A minibinder against ribosomal protein bS6

The binder covered a β-sheet face of small ribosomal subunit protein bS6 from the Microgenomates group, along with parts of the target's C-terminal tail. The sheet offered nonpolar and aromatic side chains bordered by charged ones, while exposed strands offered backbone hydrogen bonds. All structures and outcomes described here were computed, and none was measured in an experiment.

Target sequence: MRDYELTLVISPDLGSEETKTLLTKIKKIVEEPKGKVTKTNEWGRKDLAYPIAKKQVGYFVLLEINLPEDQPKEIERKLKLEEGILRFLLVKAEKPASAKVKANKGGENVSQVFK

Starting 67-residue binder: GSLRDRYTATARRLPDGRVEIRLRDPNGRVLARLILRPDGSASYRFSGDRSPDVHIALFEAVMAYRQ

Predicted structure:
Amino acid sequence: MRDYELTLVISPDLGSEETKTLLTKIKKIVEEPKGKVTKTNEWGRKDLAYPIAKKQVGYFVLLEINLPEDQPKEIERKLKLEEGILRFLLVKAEKPASAKVKANKGGENVSQVFK
Amino acid sequence: GSLRDRYTATARRLPDGRVEIRLRDPNGRVLARLILRPDGSASYRFSGDRSPDVHIALFEAVMAYRQ
Repeated sequence: MRDYELTLVISPDLGSEETKTLLTKIKKIVEEPKGKVTKTNEWGRKDLAYPIAKKQVGYFVLLEINLPEDQPKEIERKLKLEEGILRFLLVKAEKPASAKVKANKGGENVSQVFK
Repeated sequence: GSLRDRYTATARRLPDGRVEIRLRDPNGRVLARLILRPDGSASYRFSGDRSPDVHIALFEAVMAYRQ
């Protein structure tokens, strides 16, 4: 079992009831493989830096979850089937550790992601 | 977007194949980092507060990088 953060961008075209139904379905997807949603953070409507599916706004939700370590790919597969989810990102929760010294002195291929 | 006016993001490929995405404020201070691994997994590293705006900006940087 490991902690993850699931960031969701939900279509702004969904009404509040449809959004609640989708979130309930997402939580069930997490819970089916014995996962747990430990916290729900609805950040709400936010302007997108880049349009997604021609939308300039998305409804952002962060779920803090606990999953078996072999389940993230299956969760992601199921989430891709949901048309109401414009984008998602499942990220391992960072363990609280002392700041790591960045000693990576290999060649730097730095590229700007935002202009 | 207003997020693009408040943050910059850069991506760096590490020698071991990971990609580090760093999010900076207008003064160049690193606010957060995300590590993308070759197996598709990712993790966050925050330098301070985990405000929603910083989280969202980092998320969008990842989406832009993958596009």

At the start, the binder's helix lay across target Trp43, Phe60 and Leu89. Its fourth strand paired with target Lys92, and its first strand with the tail. Each variant was made from the baseline, the best design up to that point, and compared with it.

The first variant, G1N, changed the binder's N-terminal glycine, which grazed target Leu48. Bearing this substitution, the binder was predicted to bind with about the same strength. The asparagine only brushed target Leu48 and Ala49, probably too loosely to matter, and the baseline stood.

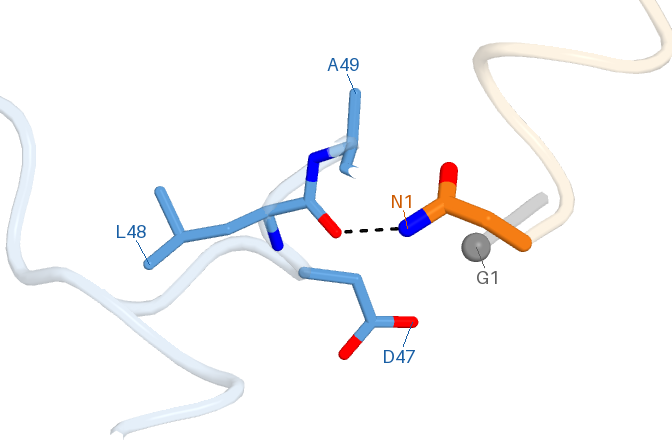
G1N near target Asp47, Leu48 and Ala49, with the old side chain gray, the new one orange and target residues blue. In every panel, a dashed line is a polar contact in that particular model; some don't hold up in repeat predictions, and the text doesn't count them.

A61E replaced a helix alanine that rested against target Phe114. The predicted outcome for engagement of the target was a loss. Glutamate made no lasting contact, and the binder's first strand lost its hydrogen bonds to target Ser111 and Val113. A larger, charged group beside the aromatic ring may have dislodged the tail. The edit was dropped.

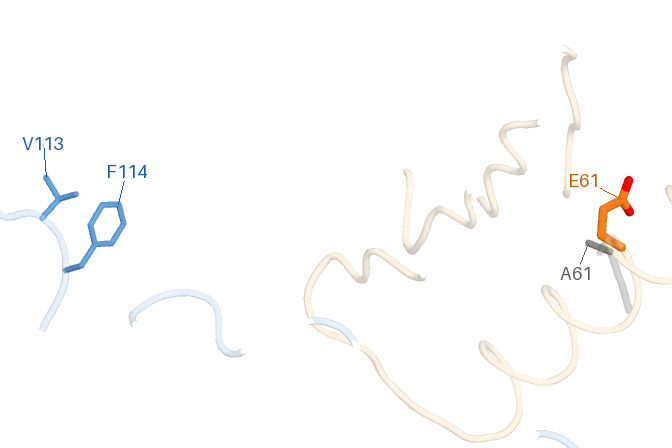
A61E beside target Val113 and Phe114.

L3E altered a loop leucine with no stable target contact. Modeling suggested that the binder gained affinity. Glu3 lightly touched target Lys46, and binder Arg4 now hydrogen-bonded to the backbone of target Asp47, while contacts along the tail shifted. An acid near a lysine plausibly helped position the loop. This variant became the baseline.

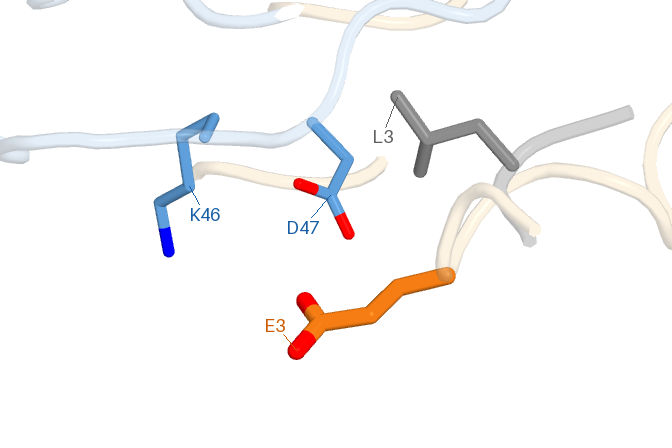
L3E beside target Lys46 and Asp47.

E3V and R18S together replaced that glutamate and a second-strand arginine bonded to the backbone of target Lys102. With both substitutions, the binder was predicted to bind less strongly. Neither new residue held the target, and the bond from binder Arg4 to target Asp47 vanished. This fitted a useful role for Glu3, although the edits were not separated. Neither was kept.

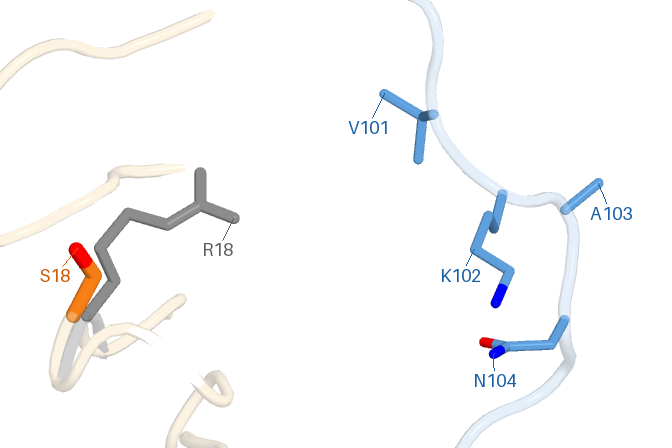
R18S near target Val101, Lys102, Ala103 and Asn104.

R18K changed the same arginine, while R45L removed a fourth-strand salt bridge to target Glu94. The computed outcome was an improvement. Lys18 made no steady contact, and Leu45 only skimmed target Glu94 and Lys100. However, binder Tyr44 gained backbone pairing with target Lys92, and binder Arg37 no longer sat near that like charge. These indirect changes may have outweighed the lost bridge. Both edits entered the baseline.

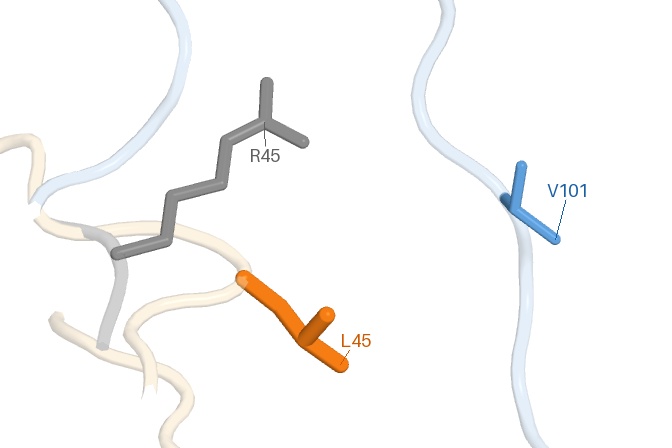
R45L near target Val101, with the old binder laid onto the new pose.

A42P replaced a fourth-strand alanine that touched target Val91 and paired with the backbone of target Lys92. Modeling suggested a large loss of affinity. Proline reached target Leu89 and Val91, but both it and binder Tyr44 lacked the former bonds to Lys92. Proline has no amide hydrogen to donate, so it probably disrupted the strand pairing. It was discarded.

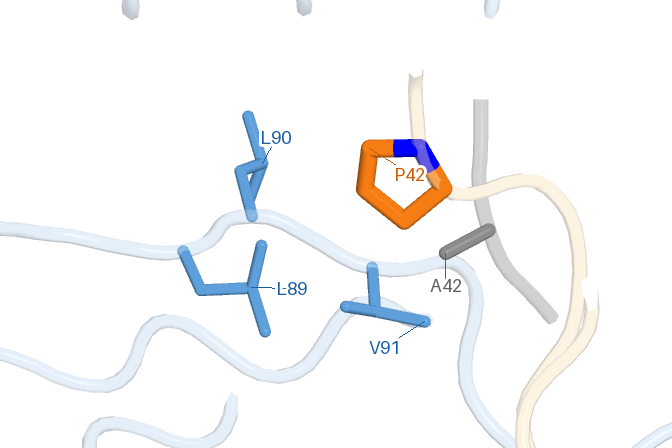
A42P beside target Leu89, Leu90 and Val91.

Another variant combined L14I, Y44V, L45R and V54A. Binder Leu14 had grazed target Ala103 and Asn104, Leu45 had little contact, and Val54 had none that lasted. Tyr44 had touched target Glu5, Val91 and Glu94 besides pairing with Lys92. Bearing these substitutions, the binder was expected to bind more strongly. Val44 kept the Val91 contact and extended the backbone pairing to Glu94. The restored Arg45 lay along target Glu94, Pro96 and Ala97 and bonded to the backbone of Lys95, while Ile14 and Ala54 stayed clear of the target. Valine's preference for strands may have helped, but no edit was isolated. All four were carried forward.

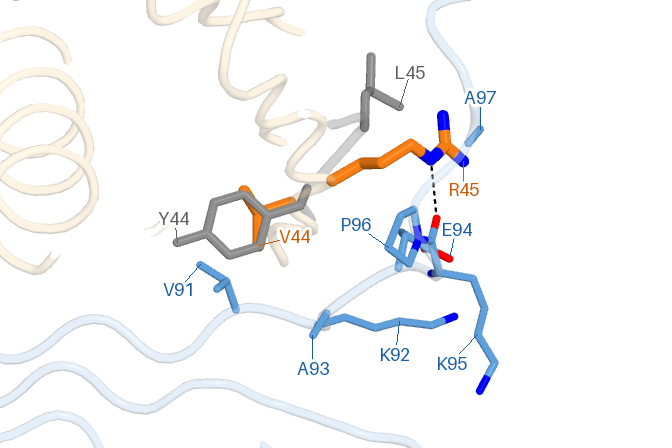
Y44V and L45R along the target segment from Val91 to Ala97.

R33K, D39V, F46Y and F59A came together. Binder Arg33 had brushed target Val101, Asp39 had a backbone bond to target Lys73, and Phe46 had grazed target Glu5 and Pro96. In the helix, Phe59 had nestled among target Thr7, Val9, Phe60, Phe88 and Leu89. The predicted outcome was essentially no change. Lys33 and Val39 lost contact and Ala59 retained only Thr7, but Tyr46 hydrogen-bonded to Glu5, and binder Glu60 and Met63 reached target Tyr50 and Val9, respectively. These gains may have offset the missing ring. The baseline was retained.

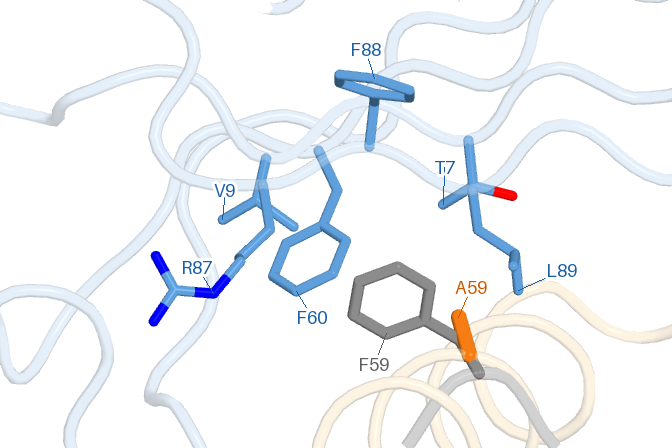
F59A among target Thr7, Val9, Phe60, Arg87, Phe88 and Leu89.

Y7T, R12G, A42L and A61R affected binder residues that touched, respectively, the end of the target's tail (lightly), Gly107, the Val91–Lys92 edge and Phe114. In the model, the binder lost much affinity. Its pose shifted, Thr7 and Gly12 made no stable contact, and Arg61 left Phe114 to graze target Tyr50. Leu42 kept the backbone pairing and added target Leu89. Crowding at position 42 or 61 was plausible, though unproven, and the set was rejected.

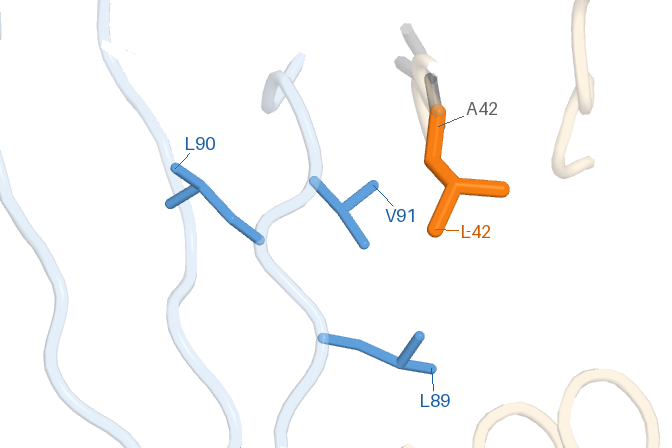
A42L beside target Leu89, Leu90 and Val91.

A61M changed only the alanine against target Phe114. With methionine there, the binder was predicted to bind less strongly. The new side chain found no lasting contact despite being nonpolar. Together with A61E, this suggested that the limit was size and not merely charge. Alanine stayed.

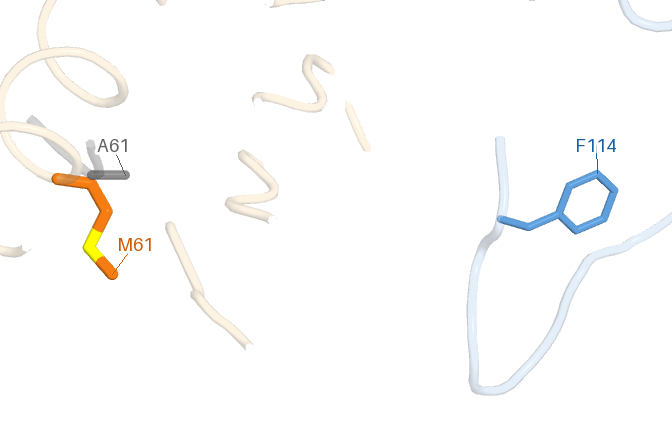
A61M beside target Phe114.

R12M, R45Q, F46M and R66I were combined. Binder Arg12 had touched target Gly107, Arg45 had followed the target from Glu94 to Ala97, and Phe46 and Arg66 had made only glancing contacts. The modeled outcome for engagement was a loss. Met12 moved to target Asn109, Met46 grazed target Pro96, and Ile66 made no stable contact. Gln45 kept Glu94 and Lys95 but gave up Pro96 and Ala97, and binder His55 lost its bond to target Glu5. These losses may have contributed, and no edit was kept.

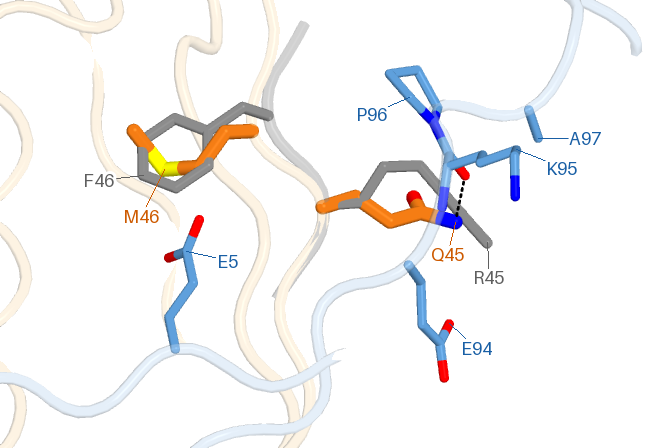
R45Q and F46M near target Glu5, Glu94, Lys95, Pro96 and Ala97.

R45K changed the same strand arginine, and I56W replaced a helix isoleucine seated against target Trp43, Lys46 and Phe60. Modeling suggested that affinity fell. Lys45 retained only target Glu94. Trp56 exchanged Trp43 for target Val9 and Leu48, while binder Phe59 lost target Phe60 and Phe88. The bulky indole may have displaced its neighbor, and new salt bridges to Lys46 apparently did not compensate. The baseline stood.

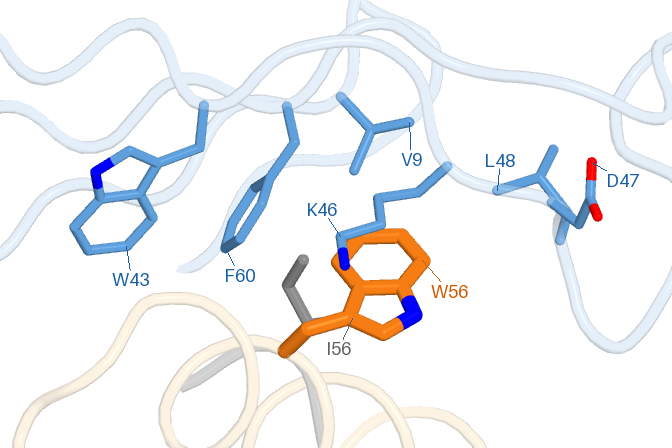
I56W among target Val9, Trp43, Lys46, Asp47, Leu48 and Phe60.

V44S and Q67W replaced the strand valine against target Val91 and a terminal glutamine without steady contact. Bearing both, the binder was predicted to bind less strongly. Ser44 preserved the backbone pairing but lost Val91, and Trp67 remained free of the target. This suggested that the strand benefited from nonpolar packing as well as hydrogen bonds, although the tryptophan's effect was not separated. Both edits were dropped.

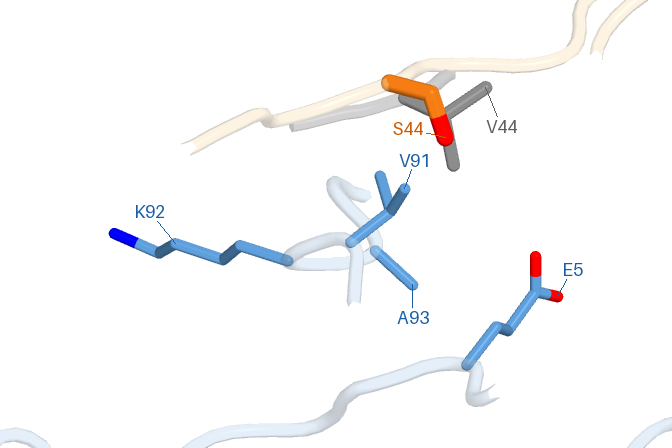
V44S near target Glu5, Val91, Lys92 and Ala93.

R13S shortened a first-strand arginine that brushed target Gly107. The computed outcome was about the same as for the baseline, which remained. Serine grazed target Asn109 instead, so one marginal contact appeared to replace another.

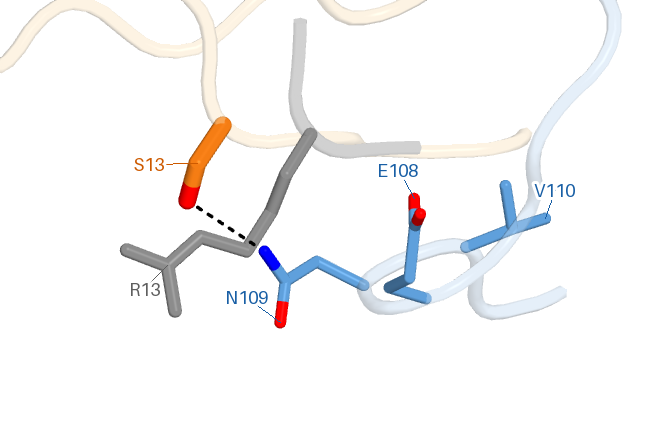
R13S near target Glu108, Asn109 and Val110.

Y7L changed a loop tyrosine that skimmed target Phe114 and Lys115, while H55Y changed a helix histidine that bonded to target Glu5 and leaned on Trp43. Modeling suggested that the binder roughly retained its affinity. Leu7 made the same light contacts, and Tyr55 kept both partners while adding target Leu62. Either polar ring seemed able to serve here. The baseline was unchanged.

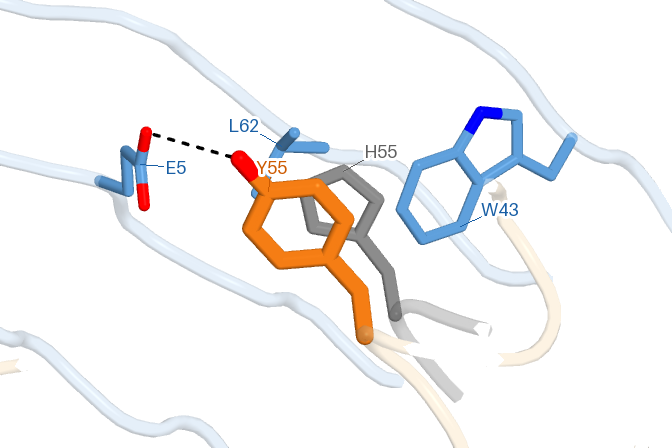
H55Y beside target Glu5, Trp43 and Leu62.

A11N, R12T, A42I and A61E were made together. Binder Ala11 had paired with target Ser111 and Gln112, Arg12 had touched Gly107, Ala42 had held the Val91–Lys92 edge, and Ala61 had met Phe114. With these substitutions, predicted binding was far weaker. Ile42 kept its pairing and reached target Leu89, but the other new residues all lost contact. A loosened tail was a likely cause, consistent with A61E alone, although Ile42 could have contributed. The set was discarded.

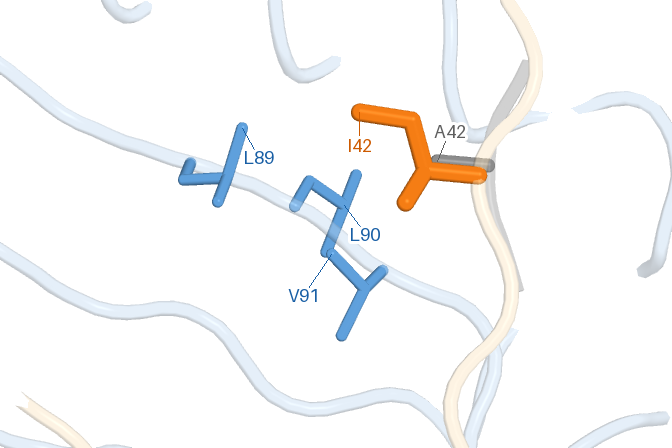
A42I beside target Leu89, Leu90 and Val91.

T8W enlarged a first-strand threonine that lightly touched target Val113, Phe114 and Lys115. The predicted outcome was no appreciable change. Tryptophan merely grazed Phe114, apparently finding no pocket to fill, and was not adopted.

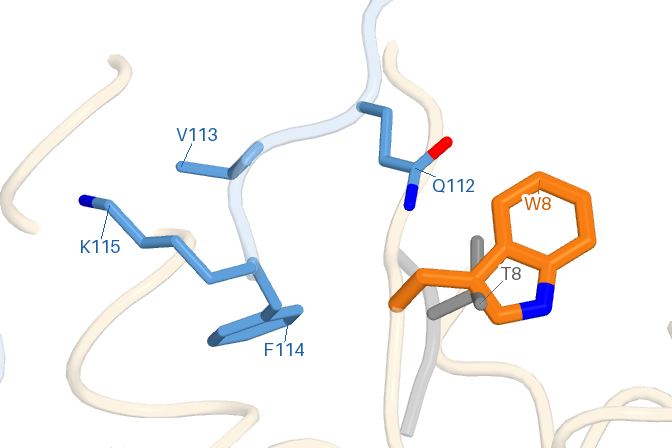
T8W near target Gln112, Val113, Phe114 and Lys115.

The best design overall was the variant that introduced L14I, Y44V, L45R and V54A. It also carried L3E and R18K, and position 45 had returned to its original arginine. It was predicted to bind far better than the start, with a confidently modeled interface.

Final binder: GSERDRYTATARRIPDGKVEIRLRDPNGRVLARLILRPDGSASVRFSGDRSPDAHIALFEAVMAYRQ

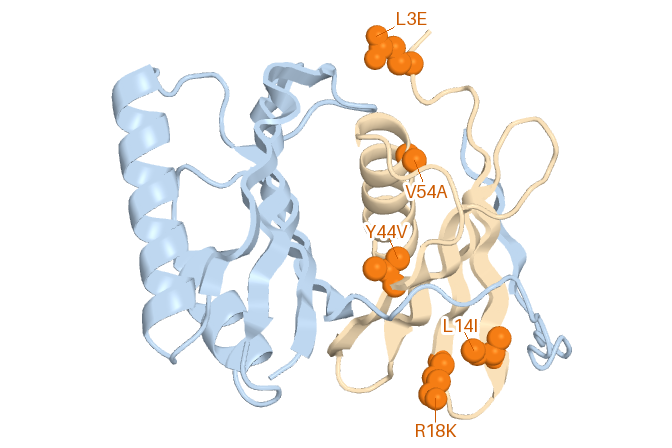
The final complex, with the target pale blue, the binder pale orange and side chains that differ from the start as orange spheres.

The predictions favored a binder that paired with target Lys92 and Glu94 through its fourth strand, with alanine at 42 and a nonpolar valine at 44 against target Val91. Arginine at 45 followed the adjoining loop, though an earlier baseline had managed with leucine. They also favored holding the target's tail through the backbone of binder Ala9 and Ala11, with a small alanine at 61 against target Phe114, and an acid at 3 near target Lys46.

On the sheet, the favored helix placed a polar ring at 55 by target Glu5 and Trp43, with nonpolar Ile56 and Phe59 alongside, although Phe59 could be replaced when other edits accompanied it. The clearest things to avoid were proline at 42 and longer side chains at 61. Bulk at 42 or 56 and serine at 44 were disfavored only in combinations, while the edits at peripheral positions 1, 8 and 13 made little predicted difference.